The target is small ribosomal subunit protein bS6 from Caldisericota: MSYYEMLYVVSSSLPDEERDNLIAKLRDFTEKNKGIIESENKWGLRSLAYPIKHQNKGYYVLTYLELPEKSVKDLKYFFKVNEGFLRSMILKKEKKPTIVAPEVKNKQEVEGNV

The starting design is a 79-residue minibinder: NVADDYDDNEKELIVDLSELRTKEGQKYAGLRMLRDFFAPPPAEVLNRLLRKIEASKEPLSIAKAMELIFEALEEVAAQ

In silico complex, binder last:
């Protein structure tokens, strides 16, 4: 069991309900792989520097989790096959992460800019 | 690829702890985060990010890296 910090970006074209369902699907995937989601911080909409799937905005979620290291490749595949996820980033931590408030300033509303 | 719509490659980035034990590893991870999430950055954005990582007293995290990236982007945009 290893500790991870993960940031992922969900398609901005999804209604809030479908976005939340995708986020829940990721939680379910994590639990099925014997992982534990420690926290989930919804940073909200943020502009993308370039279009991803013809979108210039994405919904950013920062997650701290525990997951068996062998399951990381399955998590990569999970993001690849679920098209609502635009991007993901996973960092292995040395120890249980200290949970920090979202540190990306002006993310909640300004993410809607063009 | 980077010049075009980026919608089917590089959907995920995995950073190993060993990359973050040194400032050089942290800078490499920061570069990858910036390129993978924000297209190839202008050199000024990258240079600002690298200086911010070098000055940071804390080990790089995704939360910290994104904070520094957004700061660099905003600083360049404000020029």
């Amino acid at each position: 069991m290893s500790y991870y910090e993960m940031l992922y970006v969900v398609s901005s074209s999804l209604p809030d309900e479908e976005r939340d369902n995708l986020i829940a699907k990721l939680r379910d995937f994590t639990e099925k792989n014997k992982g534990i989601i420690e926290s989930e911080n919804k940073w909200g909409l943020r502009s993308l520097a370039y279009p991803i799937k013809h979108q210039n905005k994405g919904y950013y979620v920062l997650t701290y989790l525990e997951l068996p290291e062998k399951s990381v490749k399955d998590l990569k595949y999970f993001f690849k096959v679920n098209e609502g996820f635009l991007r993901s980033m996973i960092l292995k931590k040395e120890k249980k992460p200290t949970i920090v408030a979202p540190e990306v300033k002006n993310k909640q509303e300004v993410e809607g800019n063009v | 690829n980077v010049a075009d719509d980026y919608d089917d490659n590089e959907k995920e980035l995995i950073v190993d702890l060993s990359e973050l034990r040194t400032k050089e590893g942290q800078k490499y991870a920061g570069l990858r985060m910036l390129r993978d999430f924000f297209a190839p950055p202008p050199a000024e954005v990258l240079n600002r990010l690298l200086r911010k990582i070098e000055a940071s007293k804390e080990p790089l995290s995704i939360a910290k890296a994104m904070e520094l990236i957004f700061e660099a982007l905003e600083e360049v945009a404000a020029q």

The site centers on the target's sheet, where Leu7, Met89, Ile90 and Leu91 offer nonpolar surface amid charged residues such as Glu5, Arg46 and Arg87. The binder pairs its strand with the target's around Ile90 and lays helices 3 and 5 against the sheet. All structures here, and every judgment that a mutation raises, lowers or preserves binding, are computed rather than measured. Mutations are made in the working design, the best binder so far.

Trial 1 combines isoleucine 14 to valine with isoleucine 62 to leucine. Annotation for the pair: predicted to reduce affinity. Ile14, on the binder's strand, only grazes target Ile90, whereas Ile62, in helix 5, nestles among target Glu5, Leu7, Met89, Ile90 and Leu91. The variant cannot be placed reliably, and this trial cannot apportion the loss. Neither mutation is kept.

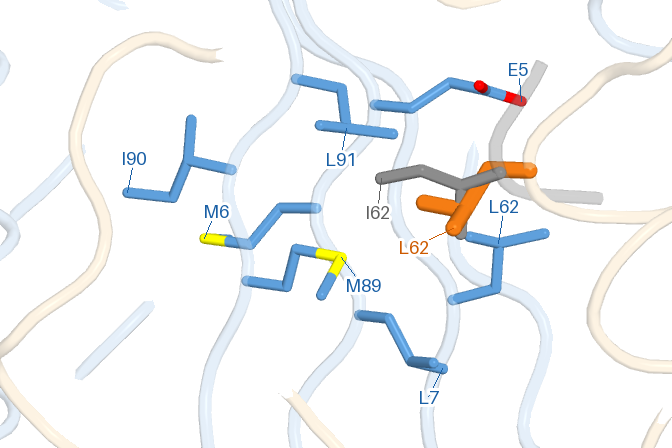
Isoleucine 62 to leucine, with the old side chain gray, the new one orange, and target residues including Leu7, Met89 and Leu91 blue. Each close-up shows one of several predicted models, with close polar atoms joined by dashes; the discussion ignores those that don't recur across predictions.

Trial 2 changes phenylalanine 70 to tyrosine. Carrying it, the binder is predicted to be weaker than the working design. Phe70, in helix 5, rests against target Arg46. An added hydroxyl may be hard to accommodate there, but no dependable model of the complex confirms this. Phenylalanine stays.

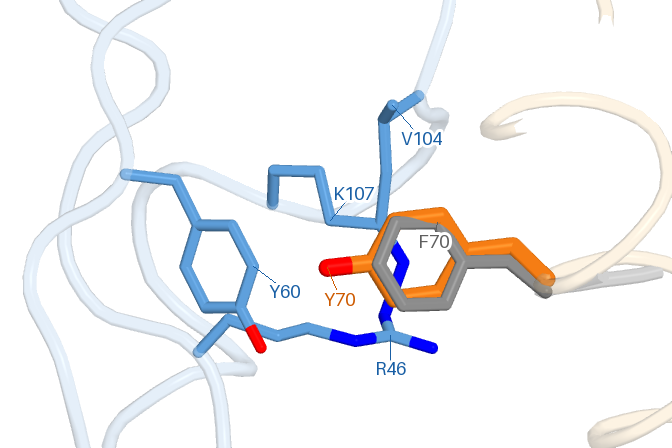
Phenylalanine 70 to tyrosine, overlaid on the earlier pose, with target Arg46 and Tyr60.

Trial 3 changes isoleucine 14 to tyrosine. The variant's modelled binding parallels the working design's. The larger side chain reaches from the strand to target Val72, Lys76 and Ile90, while binder Asp36 loses a backbone hydrogen bond to target Tyr50. The extra packing brings no net advantage and is not kept.

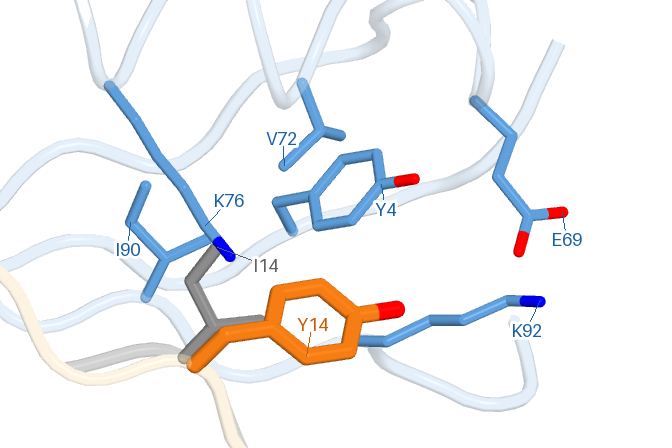
Isoleucine 14 to tyrosine, with target Val72, Lys76 and Ile90.

Trial 4 changes lysine 11 to methionine. Its computed effect is to leave binding as is. The loop lysine hydrogen-bonds to the backbone of target Phe79, Phe85 and Ser88, but lies near like-charged Lys53. Methionine merely brushes target Ser88, Met89 and Ile90. Relieved repulsion and new helix 5 packing on target Tyr60 and Ala49 may offset the lost bonds. Lysine stays.

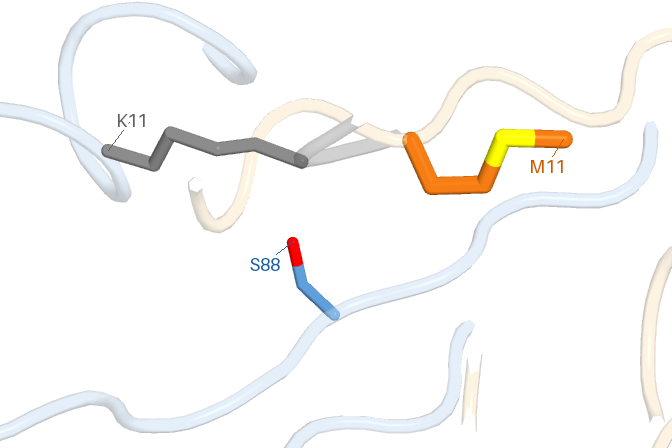
Lysine 11 to methionine, with the old binder overlaid on the new pose beside target Ser88.

Trial 5 changes glutamate 74 to glutamine. Taken alone, this variant is expected to bind less tightly than the working design. Glu74, in helix 5, has only marginal contact with target Arg46, yet removing its charge may cost an attraction. The variant's placement is too uncertain to check this, and glutamate stays.

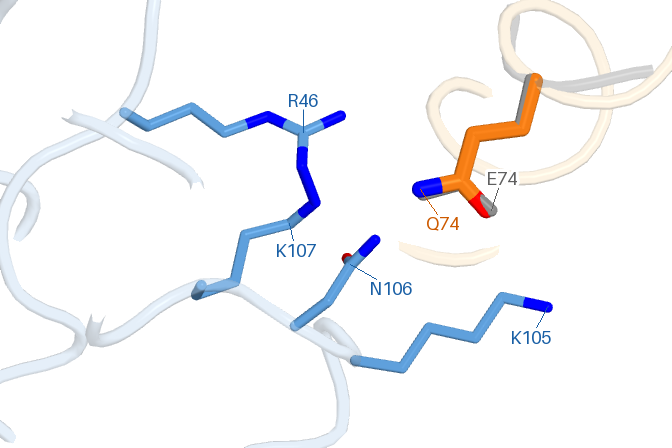
Glutamate 74 to glutamine, overlaid on the earlier pose, with target Arg46, Lys105 and Lys107.

Trial 6 changes phenylalanine 37 to leucine. Annotation: affinity-neutral by prediction. From helix 3, the ring covers target Leu7, Val9, Tyr60, Arg87 and Met89. Leucine retains only Leu7 and Met89, suggesting that a smaller hydrophobic side chain suffices. The working design is unchanged.

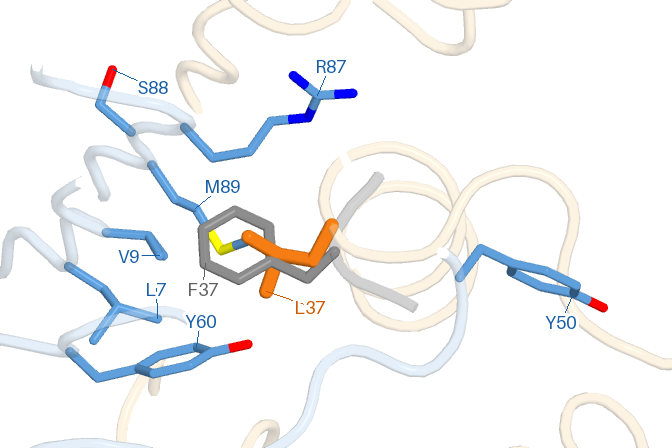
Phenylalanine 37 to leucine, with target Leu7, Val9, Tyr60, Arg87 and Met89.

Trial 7 changes alanine 63 to arginine. With it, the binder is predicted to be no different in strength. This helix 5 position keeps its backbone hydrogen bond to target Glu5, and arginine adds packing against target Leu62. There appears to be room for a long side chain but little reward, so alanine stays.

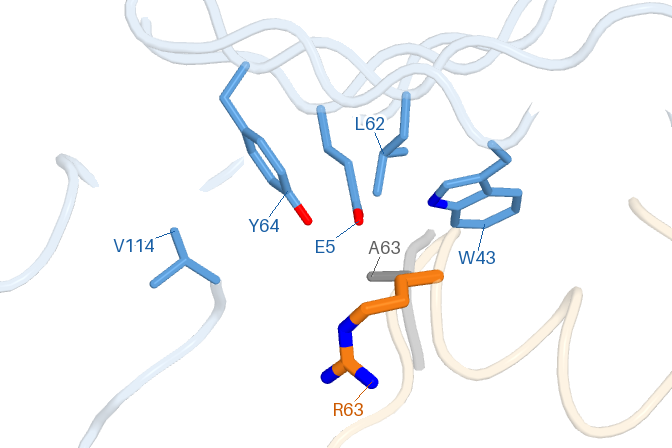
Alanine 63 to arginine, with target Glu5, Trp43 and Leu62.

Trial 8 changes phenylalanine 38 to tyrosine. The variant's computed binding matches the working design's. The helix 3 ring shifts its contact from target Ala49 to neighboring Leu48. This target loop seems to accept either aromatic residue, and the mutation is not carried forward.

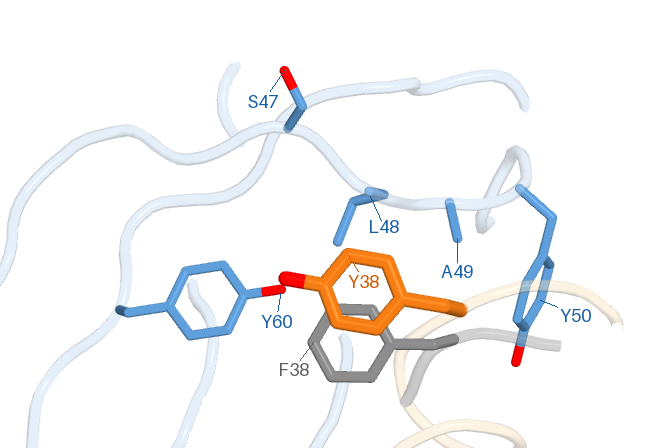
Phenylalanine 38 to tyrosine, with target Leu48, Ala49 and Tyr50.

Trial 9 changes serine 61 to valine. Its predicted effect on binding is to weaken it greatly. Ser61, in the loop just before helix 5, only skims target Glu5, Leu91 and Lys93, and the variant has no trustworthy bound model. Contacts do not explain so large a loss. Serine often caps the start of a helix, a role valine's side chain cannot fill, so the cause may lie within the binder. Serine stays.

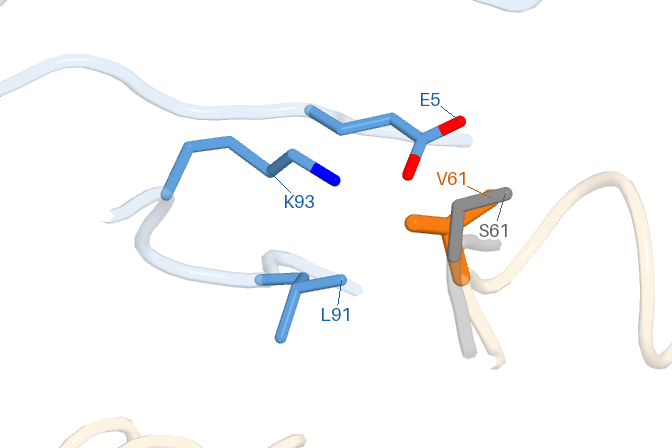
Serine 61 to valine, overlaid on the earlier pose, with target Glu5, Leu91 and Lys93.

Trial 10 combines aspartate 7 to tryptophan with leucine 13 to tryptophan. As modelled, this variant may well bind as tightly as the working design. Position 7, in helix 1, makes no lasting target contact either way. On the strand, Leu13 lightly touches target Ser88 and Ile90, while tryptophan spreads across Val72, Leu75, Lys76, Phe79 and Ile90. Reaching toward this target helix again brings no evident gain, and neither mutation is kept.

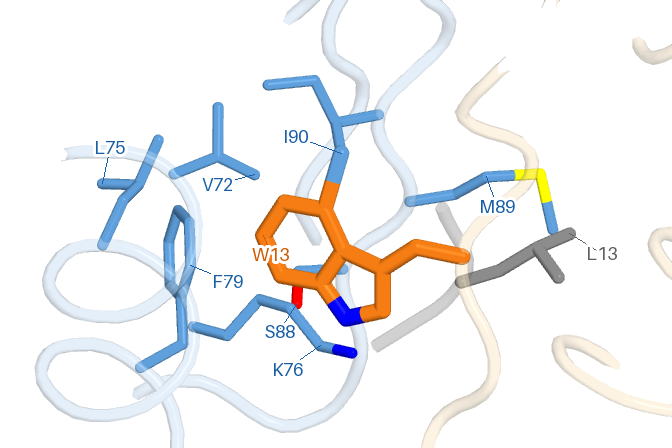
Leucine 13 to tryptophan, with target Val72, Leu75, Lys76, Phe79 and Ile90.

Trial 11 changes isoleucine 62 to leucine by itself. Annotation: predicted to reduce affinity. Isoleucine's seat among target Leu7, Met89, Ile90 and Leu91 gives way to an uncertain placement. The two residues share size and hydrophobicity, so branching probably matters. This mutation could account for the loss in trial 1, and it is dropped.

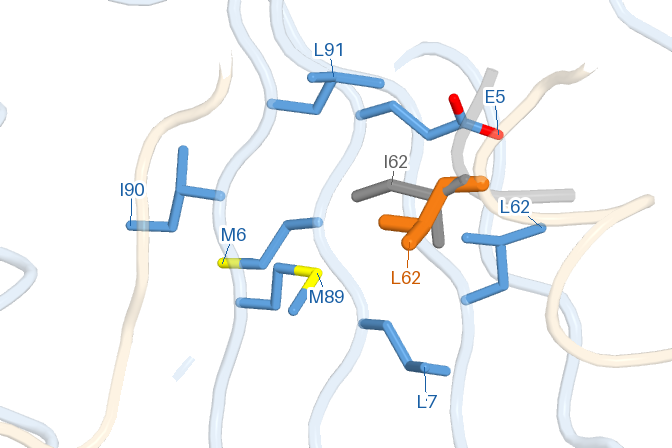
Isoleucine 62 to leucine, with target Glu5, Leu7, Met89 and Leu91.

Trial 12 changes aspartate 36 to histidine. Carrying it, the binder is predicted to be stronger than the working design. Asp36, in helix 3, makes backbone hydrogen bonds to target Tyr50 and Arg87. Histidine keeps the latter, lies against target Arg87 and Met89, and hydrogen-bonds to the Ser88 backbone. A ring that both packs and bonds plausibly suits this partly polar patch. Binder Phe38 and Pro42 also replace Ala39 against target Tyr50. His36 joins the working design.

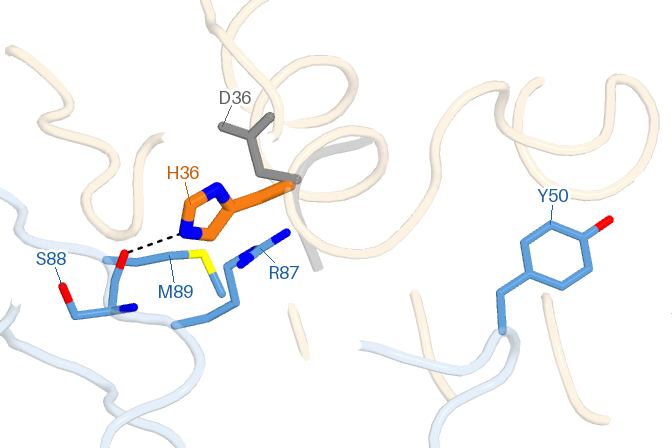
Aspartate 36 to histidine, with target Tyr50, Arg87, Ser88 and Met89.

Trial 13 changes phenylalanine 37 to methionine. The variant's modelled binding outperforms the working design's. Methionine holds target Tyr60, Arg87 and Met89 while giving up Val9 and Ile52, and binder Ile14 gains contact with target Lys76. A flexible chain may fit better beside binder His36, though the contacts alone do not explain the gain. Met37 is carried forward.

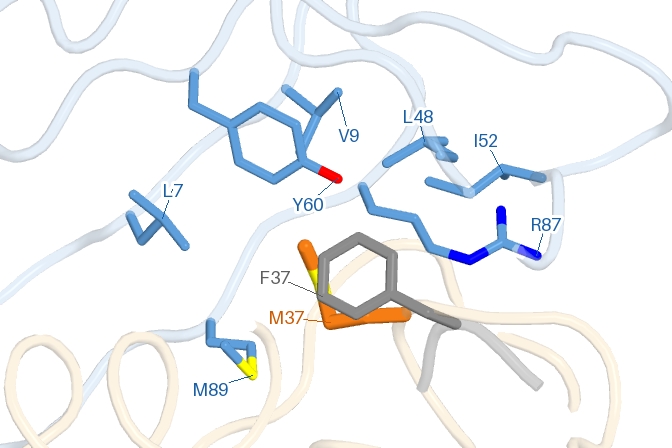
Phenylalanine 37 to methionine, with target Val9, Ile52, Tyr60, Arg87 and Met89.

Trial 14 changes isoleucine 62 to arginine. Its computed effect is to weaken binding sharply. A long, charged side chain replaces the compact one lodged against target Leu7, Met89, Ile90 and Leu91, and no reliable complex emerges. Crowding and charge burial are likely causes. Isoleucine stays.

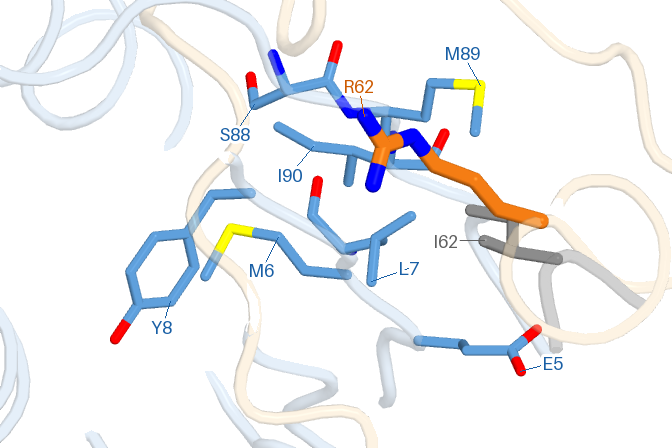
Isoleucine 62 to arginine, overlaid on the earlier pose, with target Glu5, Leu7, Met89 and Ile90.

Trial 15 changes valine 15 to leucine. Taken alone, this variant is expected to bind more tightly than the working design. The strand keeps its backbone pairing with target Ile90 and Lys92, but the side chain loses contact with target Leu91, while binder Leu17 gains packing on target Glu94. The benefit may be indirect, since the local contacts do not account for it. Leu15 is kept.

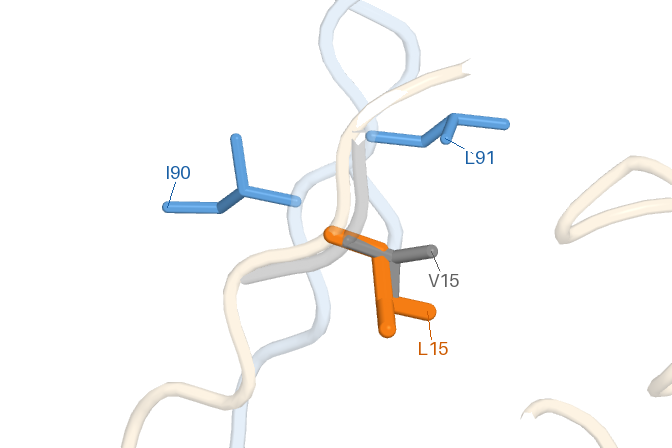
Valine 15 to leucine, with target Ile90 and Leu91.

Trial 16 changes glutamate 12 to methionine. Annotation: computed to be affinity-neutral. The strand glutamate already leans on target Lys76 and Phe79, and methionine adds Leu75 and Ile90. As at binder positions 13 and 14, more contact with this helix yields no clear return. Glutamate stays.

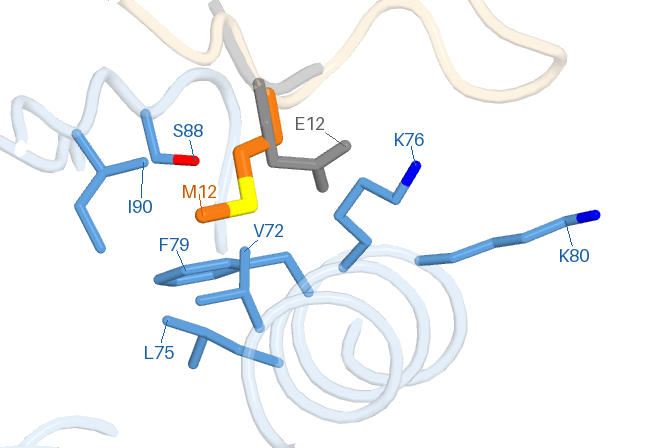
Glutamate 12 to methionine, with target Leu75, Lys76, Phe79 and Ile90.

Trial 17 combines leucine 17 to glutamate with alanine 39 to glycine. Carrying both, the binder is predicted to be stronger than the working design. In helix 2, Glu17 preserves leucine's backbone pairing with target Lys92 and its packing on Lys93 and Glu94. It adds a salt bridge to Lys93 and a hydrogen bond to the Glu94 backbone, which may outweigh having binder Asp16 and Glu17 near that target residue's negative charge. Loop position 39 has no persistent target contact before or after, but its contribution cannot be separated. Both mutations are kept.

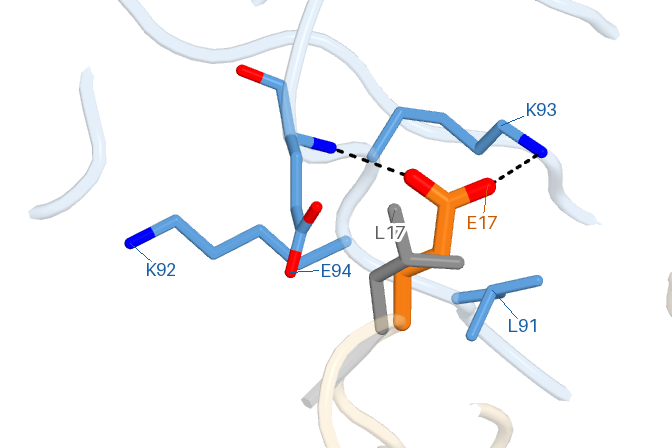
Leucine 17 to glutamate, with target Lys92, Lys93 and Glu94.

Trial 18 changes isoleucine 62 to arginine in the updated working design. The variant's modelled binding underperforms by a wide margin. Arginine keeps the backbone hydrogen bond to target Glu5, adds a salt bridge to it, and trades target Ile90 for Leu62. Meanwhile, binder His36 loses target Met89, and binder Ala63 loses target Leu62. The salt bridge apparently cannot repay forcing a bulky, charged group into nonpolar surroundings. The mutation is dropped.

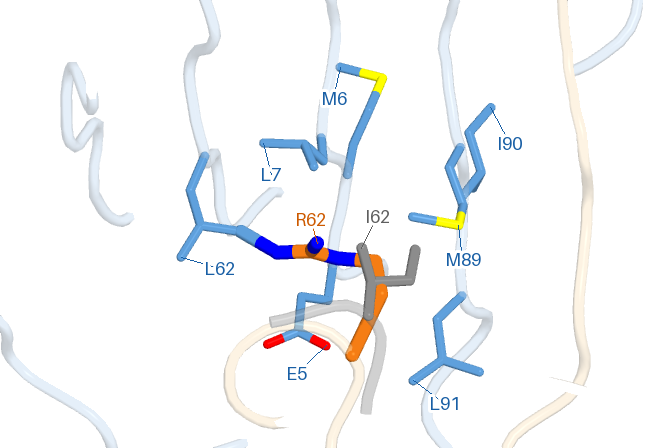
Isoleucine 62 to arginine, with target Glu5, Leu7, Leu62, Met89 and Leu91.

Trial 19 combines glutamate 17 to phenylalanine with phenylalanine 70 to serine. By prediction, this variant may well bind as tightly as the working design. Binder Phe17 gives up the salt bridge but lies along target Lys92, Lys93 and Glu94. Binder Ser70 abandons the ring's packing on target Trp43, Arg46, Leu48 and Tyr60, leaving slight contact with Leu48. New contacts, including binder Met66 with target Tyr60, may compensate, but neither mutation is isolated. Neither is kept.

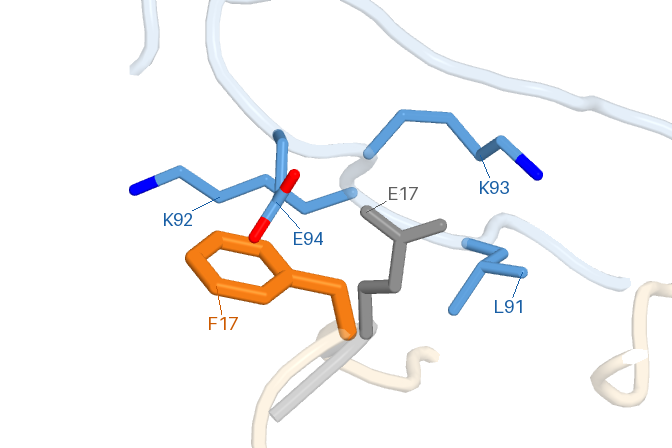
Glutamate 17 to phenylalanine, with target Lys92, Lys93 and Glu94.

The best design overall comes from trial 17 and carries Leu15, Glu17, His36, Met37 and Gly39. It is predicted to bind far better than the start, with a confidently modelled interface.

Its sequence is: NVADDYDDNEKELILDESELRTKEGQKYAGLRMLRHMFGPPPAEVLNRLLRKIEASKEPLSIAKAMELIFEALEEVAAQ

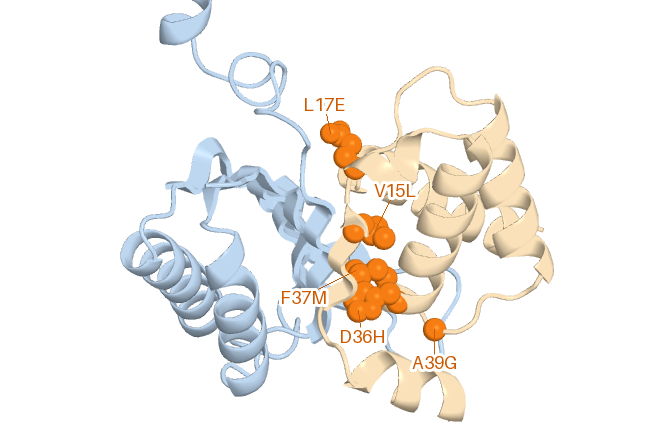
The final complex, with the target pale blue, the binder pale orange, and side chains that differ from the start as orange spheres.

The predictions favor a binder that pairs its backbone with target Ser88, Ile90 and Lys92 and covers the nonpolar surface around Leu7 and Met89. On the binder, they favor branched, hydrophobic isoleucine at 62, serine just before it, and leucine over valine at 15. Against target Arg87 and Met89, they prefer histidine at binder position 36 for combined packing and hydrogen bonding, with flexible methionine at 37. At the rim, binder Glu74 complements target Arg46, and binder Glu17, tested only alongside Gly39, complements target Lys93.

The predictions disfavor leucine and especially arginine at binder position 62, as well as valine at 61, glutamine at 74 and tyrosine at 70, although serine at 70 is tolerated together with Phe17. Larger or more hydrophobic side chains at binder positions 12 to 14 add contact without a predicted gain, so fit appears to matter more here than the amount of surface touched.